# Reading a helix, a loop and a strand: a nanobody on an archaeal DUF211 protein

Some binding sites offer one kind of chemistry. This one offers several at once. A helix presents valines between small, polar serines, a short loop follows, and then comes a strand whose backbone can pair with a binder's own. Acidic side chains are scattered across all of it. A binder needs nonpolar contact in some places and polar partners in others, often only a residue apart.

The target is a DUF211 domain-containing protein from Archaea, and the binder is a nanobody, a single antibody domain that makes contact through three loops, CDR1 to CDR3. Each round tries a mutation on the parent, the best design so far. The structures and the binding effects here are computed, not measured, and however plausible they look, they remain predictions.

Target sequence: MAKILKIVLDILKPSEKLSSSDLVSMLVDVKGTDIVDLKVDEVDKKVETVSVVIEGSDLDLQKIQDVIAKSGASLHSIDQIKAKGNQENV

Starting nanobody: QVQLQESGGGLVQAGGSLRLSCAASGSGFRIVAAGWYRQAPGKQRELVAHSNSLGTTDYADSVKGRFTISRDNAKNTVYLQMNSLKPEDTAVYYCNAALLSPSFTARAYWGQGTQVTVSS

The two are predicted to dock like this:
Amino acid sequence: MAKILKIVLDILKPSEKLSSSDLVSMLVDVKGTDIVDLKVDEVDKKVETVSVVIEGSDLDLQKIQDVIAKSGASLHSIDQIKAKGNQENV
Amino acid sequence: QVQLQESGGGLVQAGGSLRLSCAASGSGFRIVAAGWYRQAPGKQRELVAHSNSLGTTDYADSVKGRFTISRDNAKNTVYLQMNSLKPEDTAVYYCNAALLSPSFTARAYWGQGTQVTVSS
Repeated sequence: MAKILKIVLDILKPSEKLSSSDLVSMLVDVKGTDIVDLKVDEVDKKVETVSVVIEGSDLDLQKIQDVIAKSGASLHSIDQIKAKGNQENV
Repeated sequence: QVQLQESGGGLVQAGGSLRLSCAASGSGFRIVAAGWYRQAPGKQRELVAHSNSLGTTDYADSVKGRFTISRDNAKNTVYLQMNSLKPEDTAVYYCNAALLSPSFTARAYWGQGTQVTVSS
């Protein structure tokens, strides 16, 4: 079946209750994830908007969404998904 | 650039102990999650011990009570203390660790493995 290699997320996170380091650390620990890169786009007193790029060989989108929800952050949008078919190998 | 180097493997008698180390090379990065896996000849690689990003540990049933995973953040090193070793513990042991940069990039790495052989 197709494998998800990269996803780009727009996430709203609480500024004080959830650090960017913790969110990145929770996401990189998801099986099939190789790289998580988080960029803070906007900071408000209570909320931060962050862009998160996740790369891997077989990303588990459902688990990634579950981790975001359990962390107390909100997934605003999925801005990019890159996948490969079974016949496309590098 | 960044590499994980396992050490501490070797030959040990049954009932003995070994301490495996997994050191991350590269300044400015820190381990945020790590695990030990093992693979015996003809078998699939299996999880032995894992320490997640929150510090929660998890162990394979076959090693519970005998093995302990720990981290030394100052040395950027993950350890596996292996006590009461059995011949069934004979395998190549691999470190898997996620390292976080100051710019909020985290990446998972694998070591090249270290052999543990337990003689009866």

Residues are numbered sequentially along each chain, not by an antibody scheme. On the target, S20 to D29 of the site lie in the helix, V30 to T33 form the loop, and D34 to V40 belong to the strand. In the starting model, the binder's CDR3 runs along the strand, with backbone hydrogen bonds to D34, V36 and L38, while CDR1 and CDR2 sit over the helix near S25 and D29.

## CDR2 over the helix, and the middle of CDR3

The first round is H50Y, in CDR2. For the H50Y variant, we'd expect binding to be weaker than the parent's. In the parent, the binder's H50 hydrogen-bonds to the target's D29. The model can't place Y50 reliably, so its contacts are unknown. One possible reason is charge: histidine can carry a positive charge that suits an acid, and tyrosine can't. The parent keeps H50.

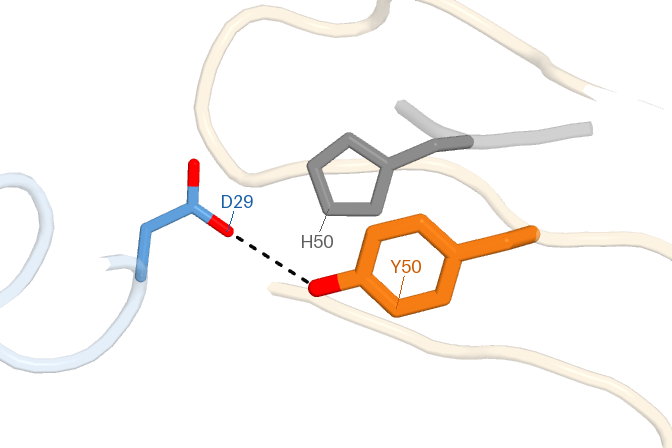
Close-up of H50Y beside target residue D29, with the old side chain in gray, the new one in orange and the target in blue. Dashes in these pictures mark polar contacts in a single prediction; some don't hold up in repeat predictions, and the text doesn't count them.

Next comes L100F, in CDR3. It is L100F that is being evaluated, and the resulting binder is predicted to be a looser binder of the target than the parent. L100 rests against S21 and V24 on the target's helix. The variant has no trustworthy placement, so the cause stays open, though phenylalanine's extra size may not suit this spot. L100 stays.

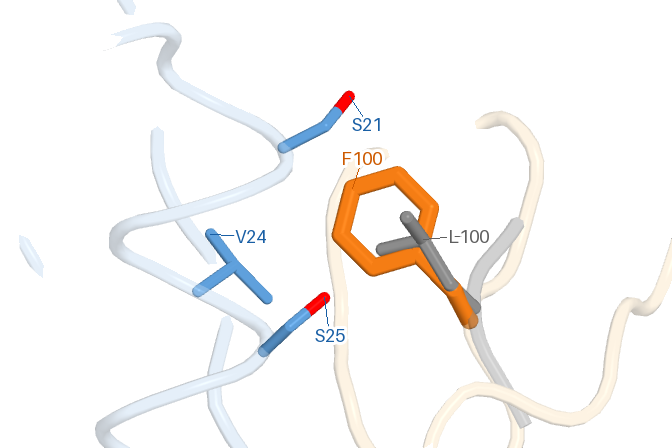
Close-up of L100F, laid onto the earlier design's pose, with target residues S21, V24 and S25.

The same position is then changed by L100R. For L100R, predicted binding to the target is much lower. Again the model gives no dependable position for the new side chain. Arginine is both larger than leucine and charged, and a charge is probably a poor replacement for a nonpolar side chain next to V24. The parent is unchanged.

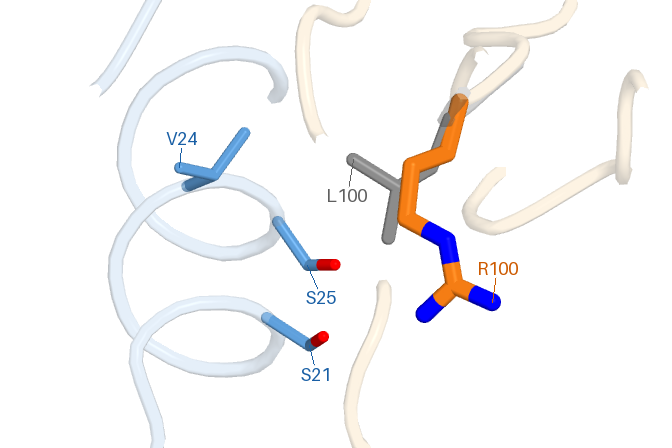
Close-up of L100R, laid onto the earlier design's pose, with target residues S21, V24 and S25.

P102E falls two residues further along CDR3. There is reason to expect that P102E makes binding to the target much stronger. Yet neither P102 nor E102 holds a lasting contact with the target in the models, so the contacts don't explain the gain. The mutation is carried forward, and E102 is now part of the parent.

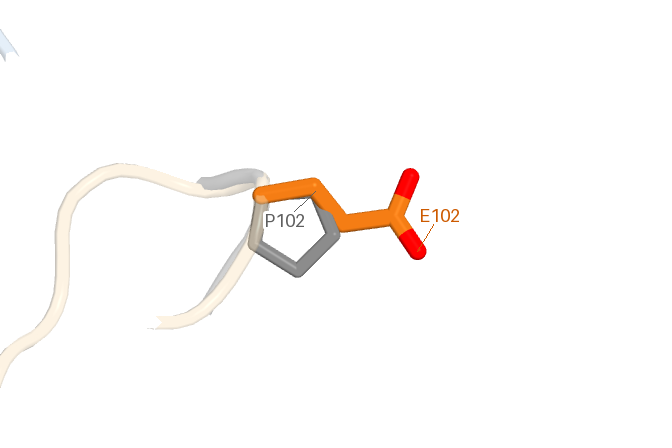
Close-up of P102E, where no target residue is close enough to be drawn.

## Around the helix end and the loop

N52F returns to CDR2. For the N52F variant, we'd expect binding to be far weaker than the parent's. N52 comes only marginally near the target's D29, whereas F52 lies against it. Nearby, the backbone of the binder's S53 gains a hydrogen bond to D29, and A33 in CDR1 loses its contact there. More contact is not better contact: a bulky nonpolar ring is probably a poor neighbor for an acid. N52 stays.

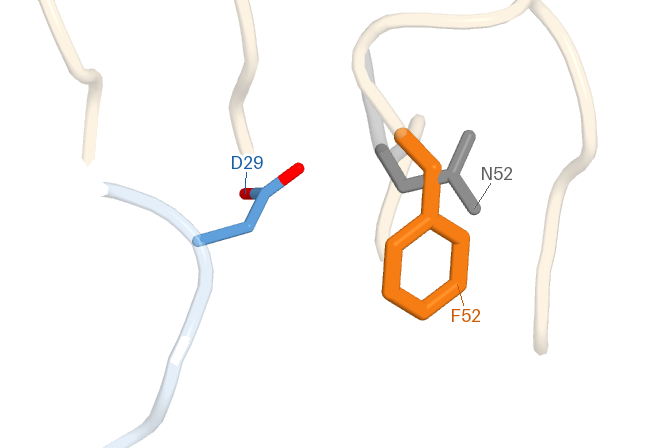
Close-up of N52F beside target residue D29.

A108K sits at the end of CDR3 that runs beside the target's D34. It is A108K that is being evaluated, and the resulting binder is predicted to be a much tighter binder of the target than the parent. A108 offers only a backbone hydrogen bond with D34. K108 keeps that bond, and its side chain adds hydrogen bonds to the backbone of V28, V30 and T33 while resting against V28 and T33. The binder's F104 also picks up contact with S21. The likely reason is reach: lysine is long enough to use a loop that alanine leaves alone. K108 joins the parent.

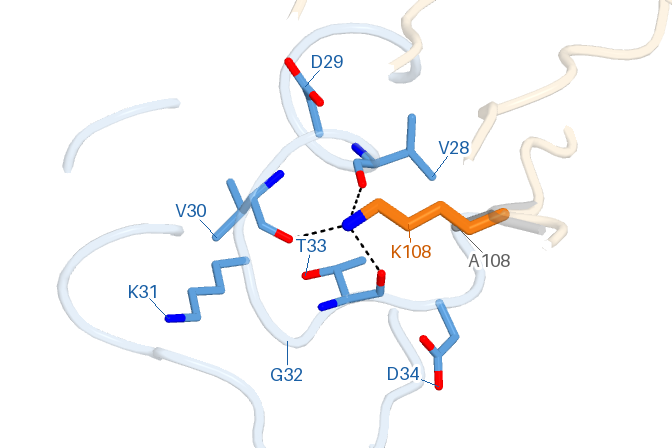
Close-up of A108K with target residues V28, D29, V30, K31, G32, T33 and D34.

A33D is in CDR1. For A33D, predicted binding to the target is lower. A33 touches the target's D29, and D33 puts a second negative charge close to it. The binder's H50 loses its hydrogen bond to D29, F104 loses its contact with S21, and S53 gains hydrogen bonds to D29 through both backbone and side chain. Those new bonds don't appear to make up for the likely repulsion between the two acids. A33 remains.

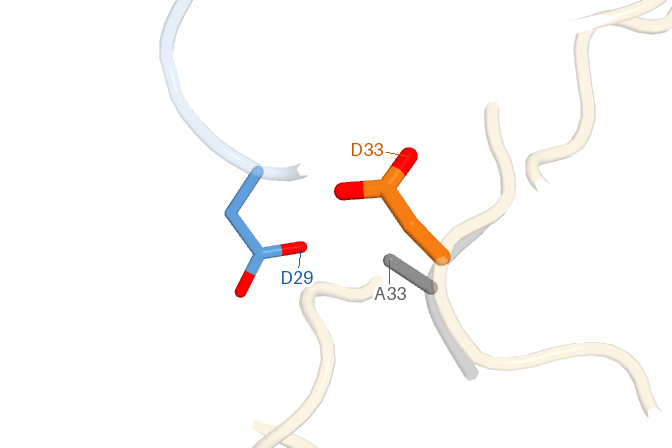
Close-up of A33D beside target residue D29.

## CDR3 along the strand

R107K is in the stretch of CDR3 that follows the strand. There is reason to expect that R107K makes binding to the target neither stronger nor weaker. Both R107 and K107 lie against the target's I35. Both are also long and positively charged, which probably explains why the swap matters so little. The parent keeps R107.

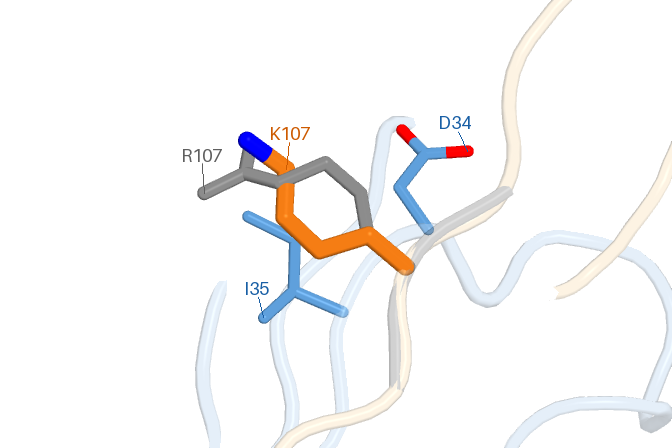
Close-up of R107K with target residues D34 and I35.

K108W revisits a position that has already changed. For the K108W variant, we'd expect binding to be on par with the parent's. W108 keeps the backbone pairing with D34 and a side-chain hydrogen bond to the backbone of V28, but gives up those to V30 and T33, and rests against D34 instead. The binder's A98 loses its contact with V28. A33 also leaves D29 as the S53 backbone bonds to it, the same exchange seen with N52F. Since binding is predicted to hold here, that exchange is a poor explanation for the earlier drop. Position 108 seems to accept a large side chain without needing lysine's charge. K108 stays in the parent.

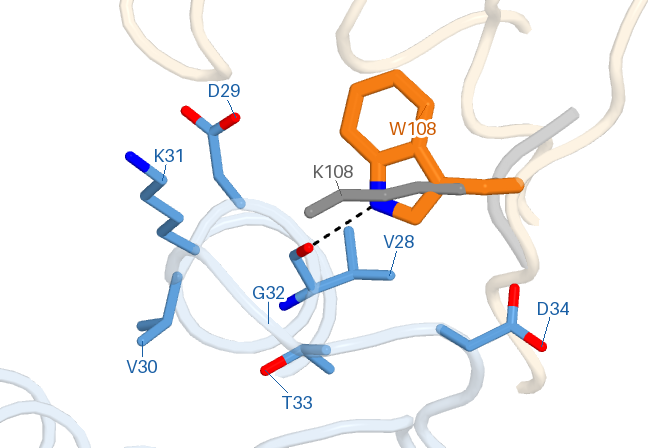
Close-up of K108W with target residues V28, D29, V30, K31, G32, T33 and D34.

A106S is two residues back. It is A106S that is being evaluated, and the resulting binder is predicted to be a looser binder of the target than the parent. The listed contacts are identical: both side chains touch V28, and the backbone pairing with V36 is intact. They don't explain the drop, though the added polar group may be unwelcome beside a valine. A106 stays.

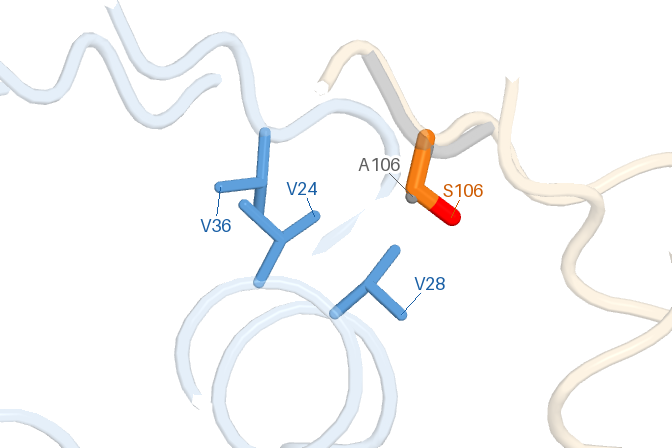
Close-up of A106S with target residues V24, V28 and V36.

S103Y lies nearer the middle of the loop. For S103Y, predicted binding to the target is steady. Serine has only faint contact with the target's D37 and L38, and so does tyrosine, despite its size. With so little touching either way, a flat result is unsurprising. S103 stays.

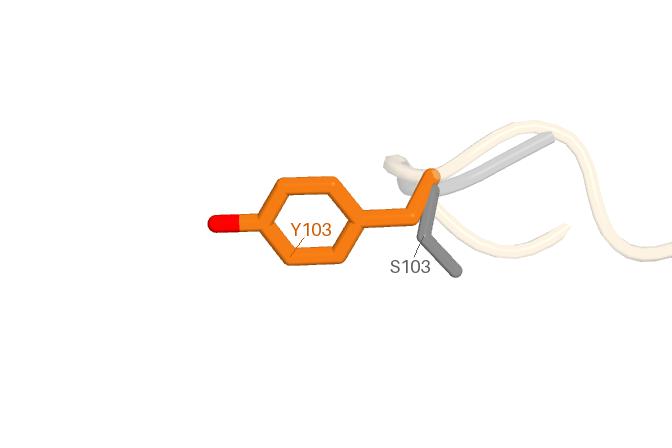
Close-up of S103Y, where no target residue is close enough to be drawn.

## Helix and strand, by turns

S53P is in CDR2, over the helix. There is reason to expect that S53P makes binding to the target stronger. S53 sits against the target's S25; P53 keeps that contact and adds one with D29. The gain may come from proline's somewhat larger side chain covering more of the helix. P53 enters the parent, alongside E102 and K108.

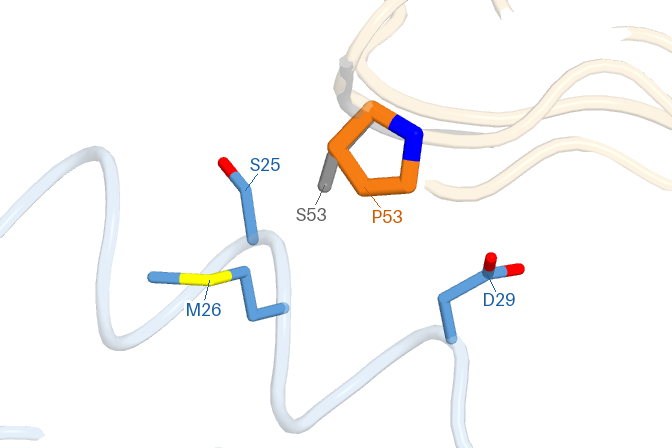
Close-up of S53P with target residues S25, M26 and D29.

T105E is in CDR3, facing the strand. For the T105E variant, we'd expect binding to be on par with the parent's. T105 hydrogen-bonds to the target's D37. E105 loses that bond and brings a like charge close to D37, while still lying against it. Those contacts alone would suggest a loss, so they don't explain the result; perhaps the original bond contributes little. T105 stays.

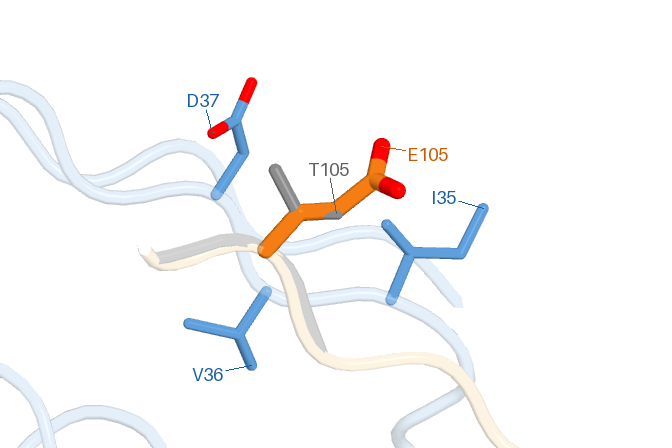
Close-up of T105E with target residues I35, V36 and D37.

F104L is next door. It is F104L that is being evaluated, and the resulting binder is predicted to be as tight a binder of the target as the parent. Leucine keeps every listed contact: S20, S21 and L38, plus the backbone pairing with L38. It seems that nonpolar bulk is enough here and an aromatic ring isn't required. F104 stays.

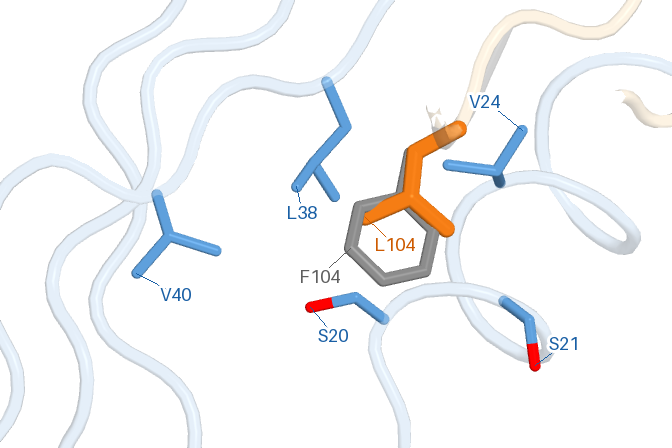
Close-up of F104L with target residues S20, S21, V24, L38 and V40.

S103Q tests position 103 with a longer, polar side chain. For S103Q, predicted binding to the target is steady. Like serine, glutamine makes only passing contact with D37 and L38, so this position probably has little say in binding. S103 stays.

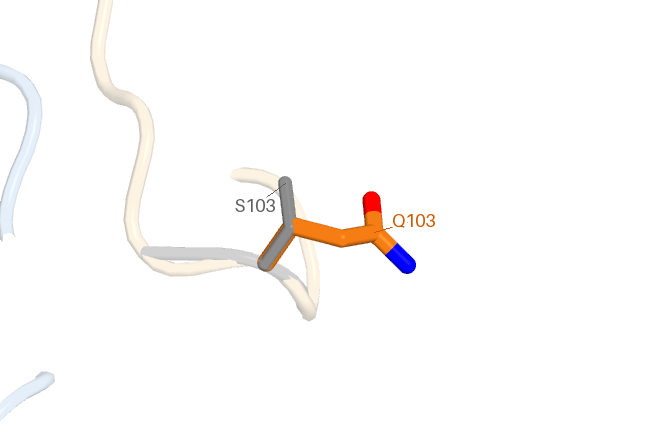
Close-up of S103Q, where no target residue is close enough to be drawn.

## CDR1 near S21

R30V replaces a charged CDR1 residue with a nonpolar one. There is reason to expect that R30V makes binding to the target neither stronger nor weaker. R30 just grazes the target's S21, and V30 has no lasting contact at all. The binder's K108 moves against D29, with no clear benefit. R30 stays.

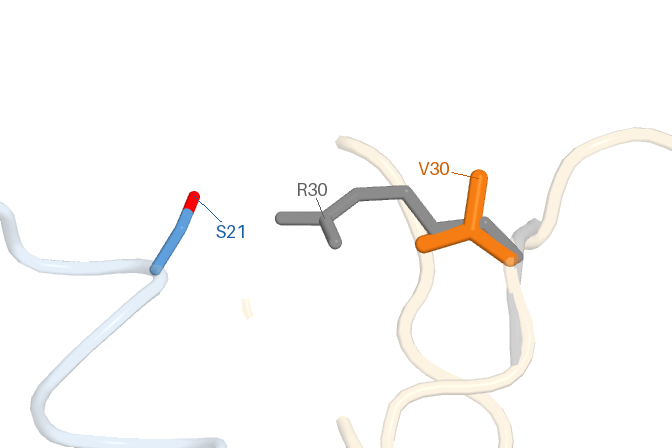
Close-up of R30V beside target residue S21.

R30G removes the side chain altogether. For the R30G variant, we'd expect binding to be on par with the parent's. The light contact with S21 goes, and nothing replaces it. Arginine's charge and length probably do little at this spot. The parent stands.

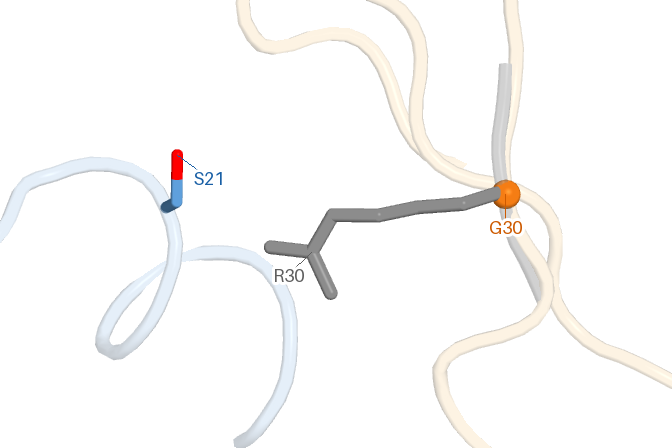
Close-up of R30G beside target residue S21.

The best design overall is therefore the starting nanobody with P102E, A108K and S53P, and it is predicted to bind far more strongly than the start.

Final nanobody: QVQLQESGGGLVQAGGSLRLSCAASGSGFRIVAAGWYRQAPGKQRELVAHSNPLGTTDYADSVKGRFTISRDNAKNTVYLQMNSLKPEDTAVYYCNAALLSESFTARKYWGQGTQVTVSS

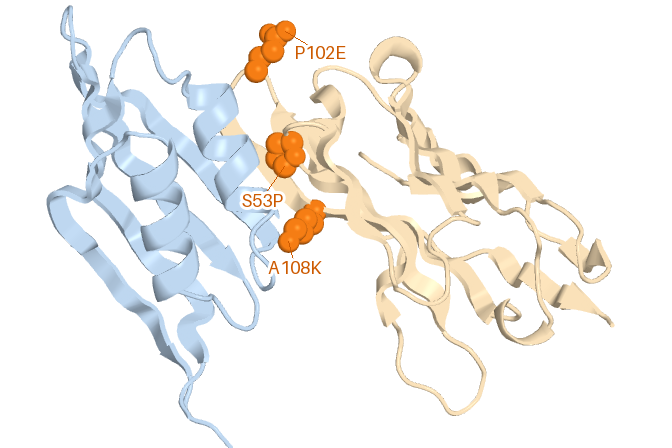
The whole final complex, with the target in pale blue, the binder in pale orange and the side chains that differ from the start as orange spheres.

## What this target wants from a binder

The predictions favor a binder that treats each part of the site differently. Over the helix, they favor leucine at position 100, against S21 and V24, over the larger phenylalanine and especially over arginine. Near D29, they favor histidine at 50, small alanine at 33 and proline at 53. An added acid at 33 or a bulky aromatic at 52 is best avoided.

Along the strand, CDR3's backbone pairing with D34, V36 and L38 runs through every confidently modelled design, though no round tests it directly. Position 106 favors alanine over serine. Position 104 accepts phenylalanine or leucine, and 107 accepts either long, positive side chain. By the loop, position 108 favors a large side chain over alanine, with lysine and tryptophan predicted to be equals.

Not every contact carries weight. Positions 30 and 103 tolerate every change tried, and 105 tolerates glutamate even next to D37. Glutamate at 102 is the reverse: a large predicted gain with no contact to account for it, and so a result to use with less certainty about why it works.